Designing a minibinder for a YchJ-like domain

The target is the YchJ-like middle NTF2-like domain-containing protein from Oceanospirillales.

Target sequence: MTAHMQCPCQSGLTYEDCCAPLLARQAFAGSPEALMRSRYVAYVNADIDYLRDTTAEQRRAAYDFEQLGEWARQSQWLSLKVHLSEQTGERGRVVFTARFKLDDGVHAHTEDSTFIQQDGRWYFFAGQECAEPKANIGRNDPCLCGSGRKYKKCCGAGG

Starting binder sequence: QDYIAEFTGLTDPEAQLGALEELEKRVGAEMRYQLRKLARMVRNMRSEEDAREFRRRFRRFLEILEARLGPERFEEVMRNVARALRRRFGIWQ

Here is the predicted structure of the unmutated complex.
Amino acid sequence: MTAHMQCPCQSGLTYEDCCAPLLARQAFAGSPEALMRSRYVAYVNADIDYLRDTTAEQRRAAYDFEQLGEWARQSQWLSLKVHLSEQTGERGRVVFTARFKLDDGVHAHTEDSTFIQQDGRWYFFAGQECAEPKANIGRNDPCLCGSGRKYKKCCGAGG
Amino acid sequence: QDYIAEFTGLTDPEAQLGALEELEKRVGAEMRYQLRKLARMVRNMRSEEDAREFRRRFRRFLEILEARLGPERFEEVMRNVARALRRRFGIWQ
Repeated sequence: MTAHMQCPCQSGLTYEDCCAPLLARQAFAGSPEALMRSRYVAYVNADIDYLRDTTAEQRRAAYDFEQLGEWARQSQWLSLKVHLSEQTGERGRVVFTARFKLDDGVHAHTEDSTFIQQDGRWYFFAGQECAEPKANIGRNDPCLCGSGRKYKKCCGAGG
Repeated sequence: QDYIAEFTGLTDPEAQLGALEELEKRVGAEMRYQLRKLARMVRNMRSEEDAREFRRRFRRFLEILEARLGPERFEEVMRNVARALRRRFGIWQ
């Protein structure tokens, strides 16, 4: 992965100006979205240590990082789309779709992910698979999470 | 209800594969990948050693799922899987 290439997280920035410093441990993510994008690139690189180190300690038992690494290595990562990114105090939320290819075809994974900030650093806390949002979700449309609440009062409100 | 013991105690390949298929409908992409690997182990099982290895890996999968969901949500999911198997095969319990 070269520093001047477009970042695989598809932020529109170069790798050196986006995820590279985070993956190299030269800087910490300034937002939940920045952390999520760096973790996506960690999947592209199958960087298990980065995934583990950026997962909240109390949640690490809910993941088998060797199995995550195998899945990451077997996947051809195609794209990332961030649908929603919110921060409320020391809590964050990002809804995104990652597309990847396995031996049986192309898969889309949409996840509603939560993040926490501890000692000034963001950590991944939990993720739940959900439906990919329609391109033009309105504030009064049903929320992405399937709660039945309006988008503006649920996912669109930061929570 | 000890769903982990119940599901890892299945010995019939059709029941094992059915359980894995129902779980695939209720988990995310990473865990579906793991379930497909477990299904491959069932289809390729040839010895008691293979059966012990499958049971060990399936137990770990269910333990991770429980840790991820929490005990109440895990129980709900597993109850729904068991119910679906009863409707589908008529052989559960």

All structures and binding outcomes here come from computer prediction rather than measurement.

Problem: Binder E30 lies against target L68 and W71, and binder R32 forms a salt bridge with target E129. What does E30→N/R32→Q do?

Solution: It is predicted to be severely damaging, so the starting design remains the baseline. N30 keeps its neighbours, but Q32 loses E129, and the bridge from binder R36 to target D104 disappears too. Lost charge pairing is a likely cause.

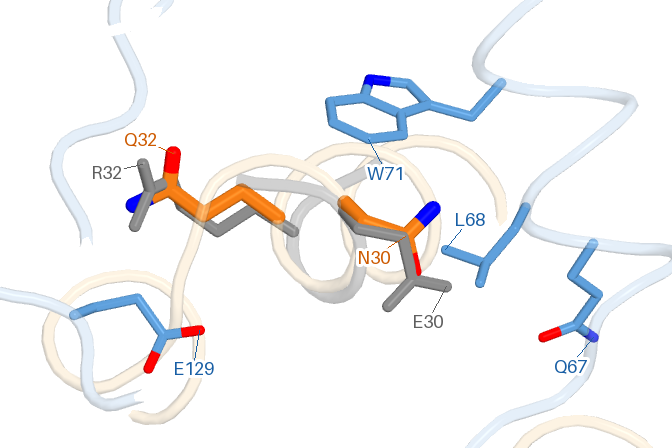
E30→N/R32→Q near target L68, W71 and E129, with old side chains gray, new ones orange and target residues blue. The close-ups each come from a single predicted structure, whose polar contacts are dashed; the text goes by what most predictions agree on, which may be fewer bonds.

Problem: Binder I64 touches target A62. Binder R68 hydrogen-bonds through backbone atoms with target R59 and A62, and rests against A62 and Y63. How does I64→M/R68→K fare?

Solution: Predicted binding diminishes sharply, with no reliable placement for the binder. Lysine keeps the charge but lacks arginine's reach and flat, hydrogen-bonding tip, which may matter here.

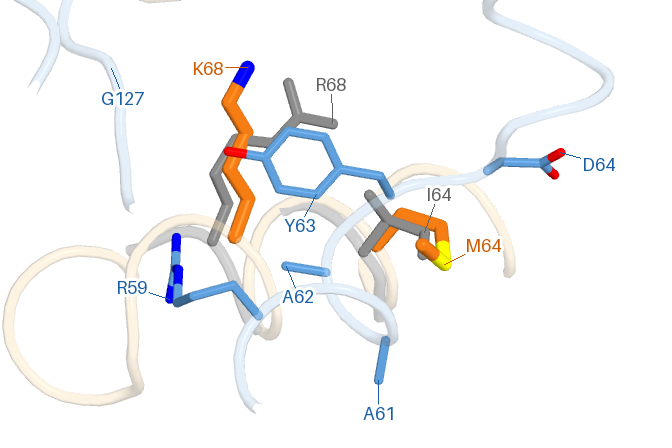
I64→M/R68→K beside target R59, A62 and Y63.

Problem: Binder A29 sits against target F100 and H109, while binder R36 pairs with target D104. What follows from A29→P/R36→K?

Solution: This variant is predicted to be advantageous and becomes the baseline. P29 adds target W71 to its neighbours, whereas K36 only grazes D104. Proline's ring plausibly fits the aromatic patch better, although the swaps are not tested separately.

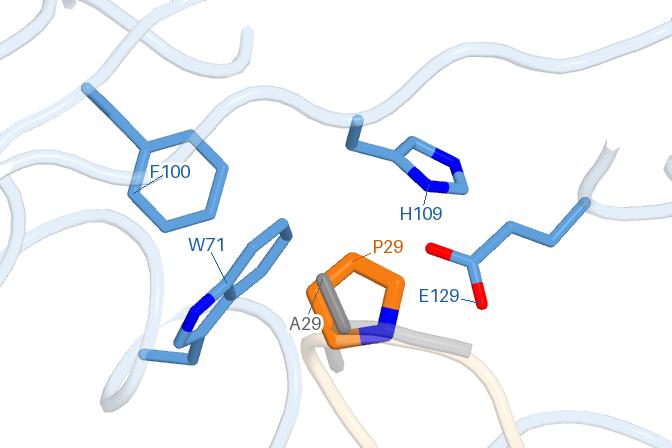
A29→P among target W71, F100 and H109.

Problem: Binder E30 contacts target L68 and W71, and binder A67 contacts target A62. How does E30→A/A67→Q compare?

Solution: It is predicted to diminish binding and is dropped. A30 retains W71 but no longer reaches L68, and Q67 gains no new partner. Alanine may be too short for position 30.

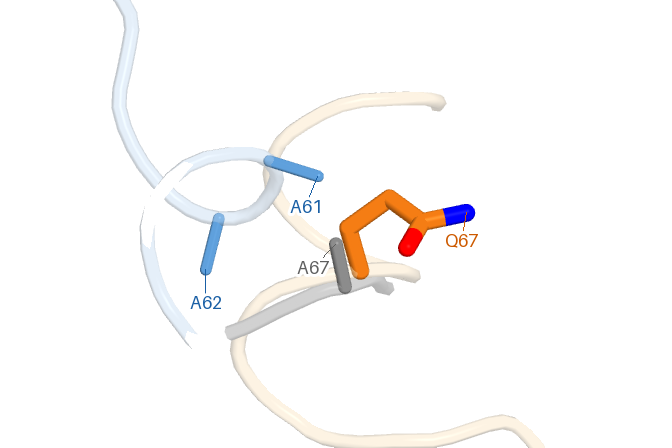
A67→Q beside target A61 and A62.

Problem: Binder Y33 spans target E70, W71, Q74 and L102, and binder R68 engages target R59, A62 and Y63. What happens with Y33→N/R68→I?

Solution: The predicted damage is heavy, and the binder's position becomes uncertain. Asparagine probably cannot cover the surface that tyrosine does, and isoleucine has no side-chain hydrogen-bond donor.

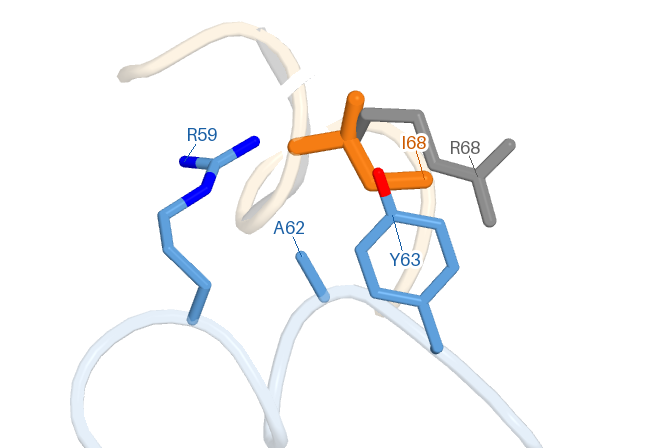
R68→I, overlaid on the baseline pose, near target R59, A62 and Y63.

Problem: Binder E30 leans on target L68 and W71, and binder R68 on target Y63, with hydrogen bonds to R59 and A62. What about E30→L/R68→Y?

Solution: This pair is predicted to diminish binding greatly. L30 keeps the same partners. Y68 trades the A62 hydrogen bond for one to the backbone of target G127, and binder Y33 loses target Q74. The new bond apparently fails to compensate.

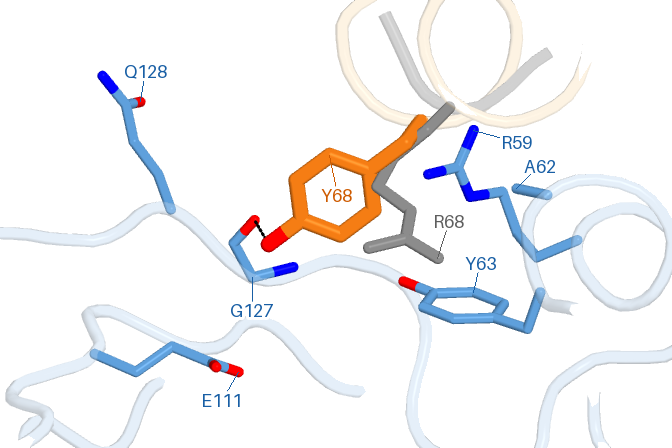
R68→Y with target R59, A62, Y63 and G127.

Problem: Binder Q16 has no lasting target contact, and binder A67 touches target A62. How does Q16→L/A67→L turn out?

Solution: It is predicted to boost binding, and both swaps join the baseline. L67 covers target A61 as well as A62, while L16 stays off the interface. Broader nonpolar contact is a likely reason, though L16 could help indirectly.

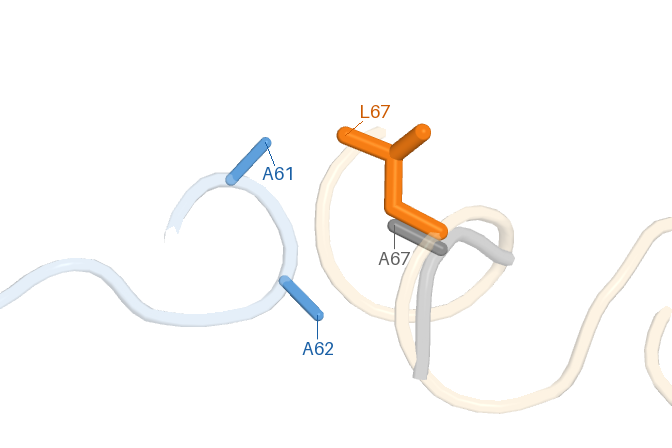
A67→L next to target A61 and A62.

Problem: Binder G28, in a loop, brushes target E129, and binder R60 forms a salt bridge with target D64. What does G28→K/R60→Y bring?

Solution: The variant is predicted to be highly damaging, with no dependable docking. Tyrosine cannot supply the charge pair, and losing glycine may strain the loop.

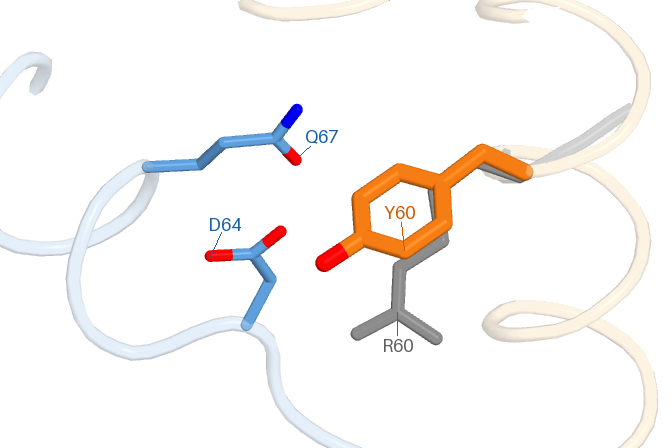
R60→Y, overlaid on the baseline pose, near target D64 and Q67.

Problem: Binder V27 grazes target E129, and binder P29 nestles against target W71, F100 and H109. Where does V27→I/P29→I lead?

Solution: Predicted binding falls steeply. I29 gains a backbone hydrogen bond with E129 but loses W71, and binder Y33 loses target E70. I27 remains peripheral. Branched isoleucine may fit the aromatic patch less well than proline.

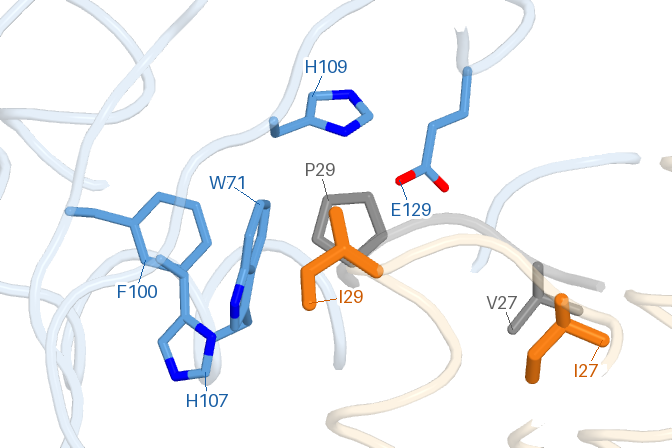
V27→I/P29→I near target W71, F100, H109 and E129.

Problem: Binder E30 meets target L68 and W71, while binder L35 makes no consistent target contact. What is the effect of E30→D/L35→A?

Solution: The pair is predicted to be advantageous and is carried forward. D30 keeps both partners, and A35 remains off the interface. Binder K36 now forms a salt bridge with target D104, while binder R68 stops leaning on target A62 but still hydrogen-bonds to it. A small shift in seating may explain the gain.

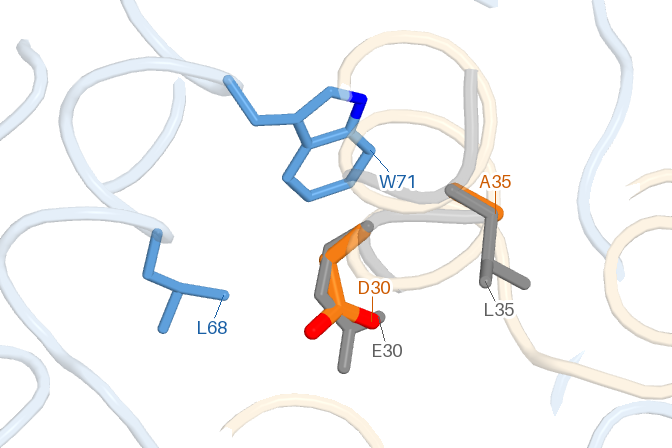
E30→D/L35→A with target L68 and W71.

Problem: Binder D30 adjoins target L68 and W71, and binder R68 holds target R59, A62 and Y63. How does D30→L/R68→H perform?

Solution: It is predicted to be very damaging, and no trustworthy complex emerges. Histidine is shorter than arginine and mostly neutral, and leucine removes an acid, so either could be responsible.

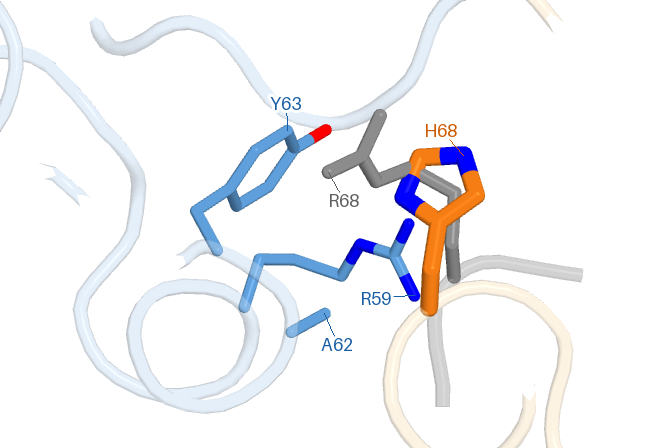
R68→H beside target R59, A62 and Y63.

Problem: Binder K36 pairs with target D104, and binder R68 contacts target R59, A62 and Y63. What comes of K36→R/R68→M?

Solution: Binding is predicted to diminish drastically, leaving the binder without a well-defined pose. Arginine has already bridged to D104 in the starting design, so suspicion falls on methionine, which is long but uncharged and lacks arginine's donors.

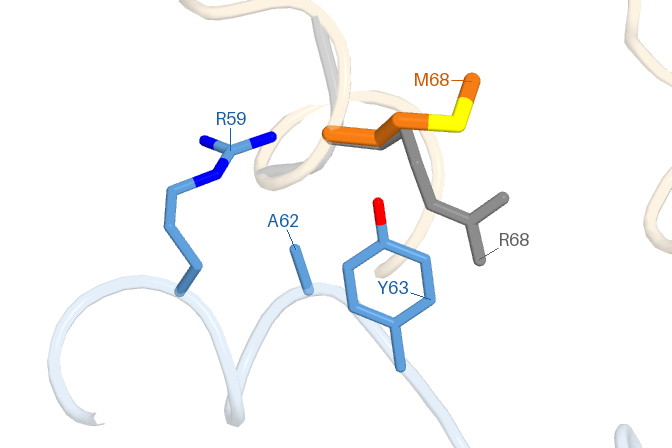
R68→M, overlaid on the baseline pose, near target R59, A62 and Y63.

Problem: Binder V27 lightly touches target E129, and binder K36 bridges to target D104. What does V27→A/K36→R do?

Solution: The swaps are predicted to be damaging and are not kept. R36 preserves the salt bridge and A27 still brushes E129, so the contacts do not explain the decline.

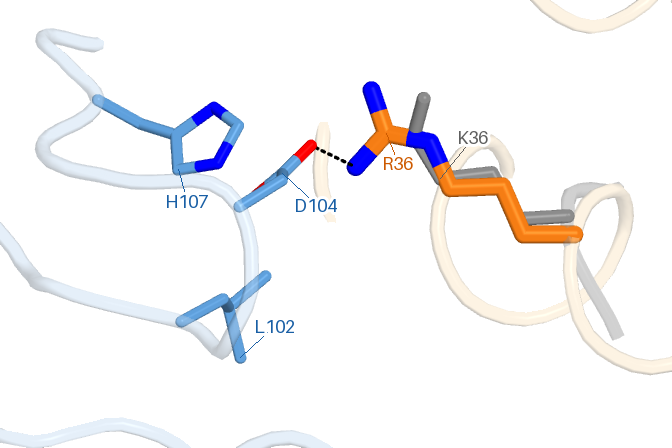
K36→R with target L102, D104 and H107.

Problem: Binder R32 pairs with target E129, and binder Q34 rests on target Q67. How does R32→K/Q34→R compare?

Solution: Predicted binding diminishes. R34 still meets Q67, but K32 holds no stable contact. As with glutamine earlier, E129 is lost, suggesting that this bridge needs arginine's shape as well as its charge.

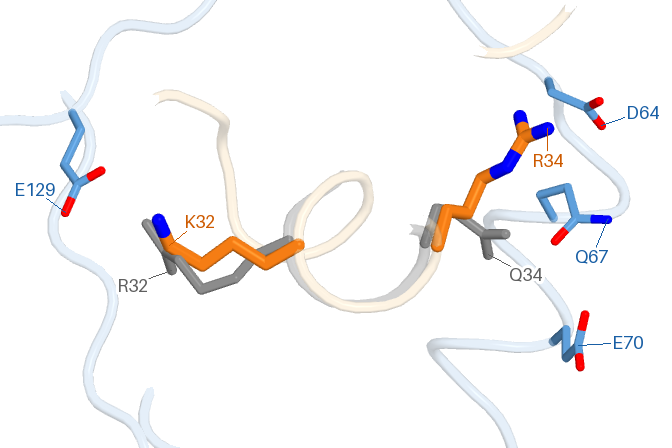
R32→K/Q34→R near target Q67 and E129.

Problem: Binder P29 contacts target W71, F100 and H109, while binder I64 now only skims target A61, A62 and D64. What follows from P29→N/I64→L?

Solution: This variant is predicted to be strongly damaging. Yet N29 keeps its neighbours and adds a hydrogen bond to H109, and L64 settles against target A62 and Y63. The contacts give no explanation, though proline's rigid, nonpolar ring may be missed.

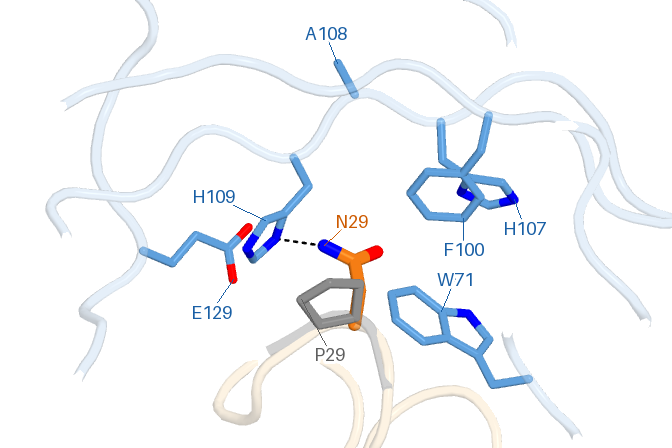
P29→N among target W71, F100 and H109.

Problem: Binder L67 covers target A61 and A62, and binder R68 touches Y63 and hydrogen-bonds to A62. Each has a backbone hydrogen bond with target R59. What happens with L67→A/R68→Q?

Solution: A large loss of binding is predicted. A67 keeps only A62, while Q68 reproduces arginine's hydrogen bonds and still touches Y63. The cost may lie in the smaller side chain at 67, the missing charge at 68, or both.

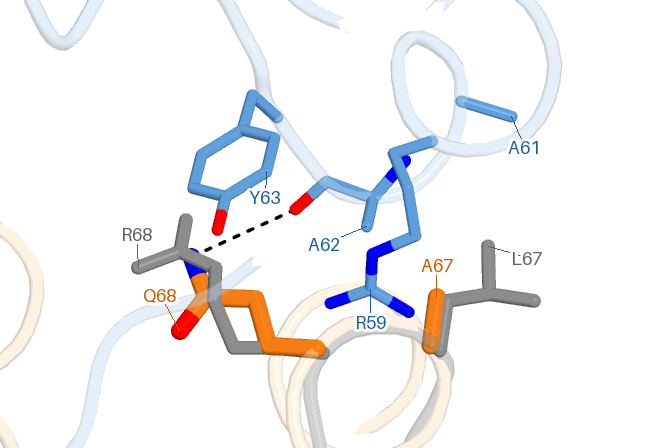
L67→A/R68→Q with target R59, A61, A62 and Y63.

Problem: Binder D30 borders target L68 and W71, and binder Q34 borders target Q67. How does D30→I/Q34→H fare?

Solution: It is predicted to diminish binding severely, and the binder cannot be placed with confidence. Like the leucine variants, it suggests that nonpolar neighbours do not guarantee a nonpolar preference at position 30, although H34 may share the blame.

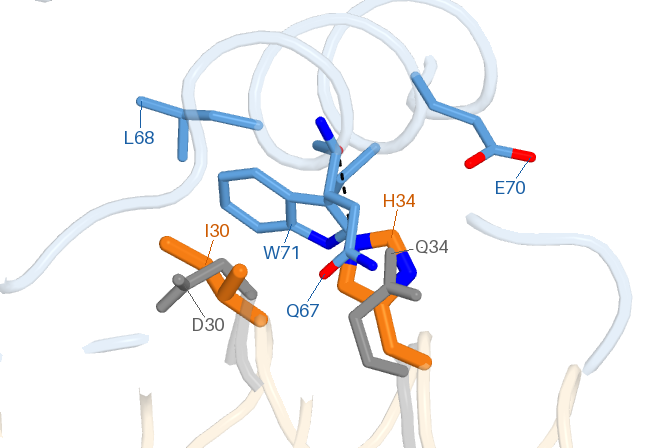
D30→I/Q34→H near target Q67, L68 and W71.

The best design combines Q16→L/A29→P/E30→D/L35→A/R36→K/A67→L. It has a confidently modelled interface and is predicted to bind far better than the start.

Final binder sequence: QDYIAEFTGLTDPEALLGALEELEKRVGPDMRYQAKKLARMVRNMRSEEDAREFRRRFRRFLEILELRLGPERFEEVMRNVARALRRRFGIWQ

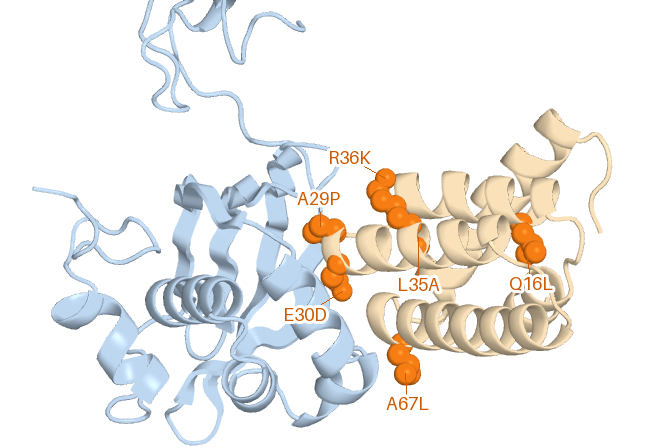
The final complex, with the target pale blue, the binder pale orange and side chains that differ from the start as orange spheres.

The predictions favor an interface carried by the binder's third and fourth helices, though paired swaps make single-position preferences inferences. On the third, they favor proline at 29 against target W71, F100 and H109, an acid at 30, preferably aspartate, and a broad aromatic at 33 across target E70, W71, Q74 and L102. Binder Q34 rests on target Q67. Basic side chains answer the target's acids: binder R32 with E129, K36 with D104, K37 with E70 and, on the fourth helix, R60 with D64.

That helix also places leucine at 67 over target A61 and A62, and arginine at 68 beside target R59, A62 and Y63. Every variant replacing R68 is predicted to be much worse. The predictions also argue against replacing R32, removing the acid at 30, or giving up P29 for an extra hydrogen bond.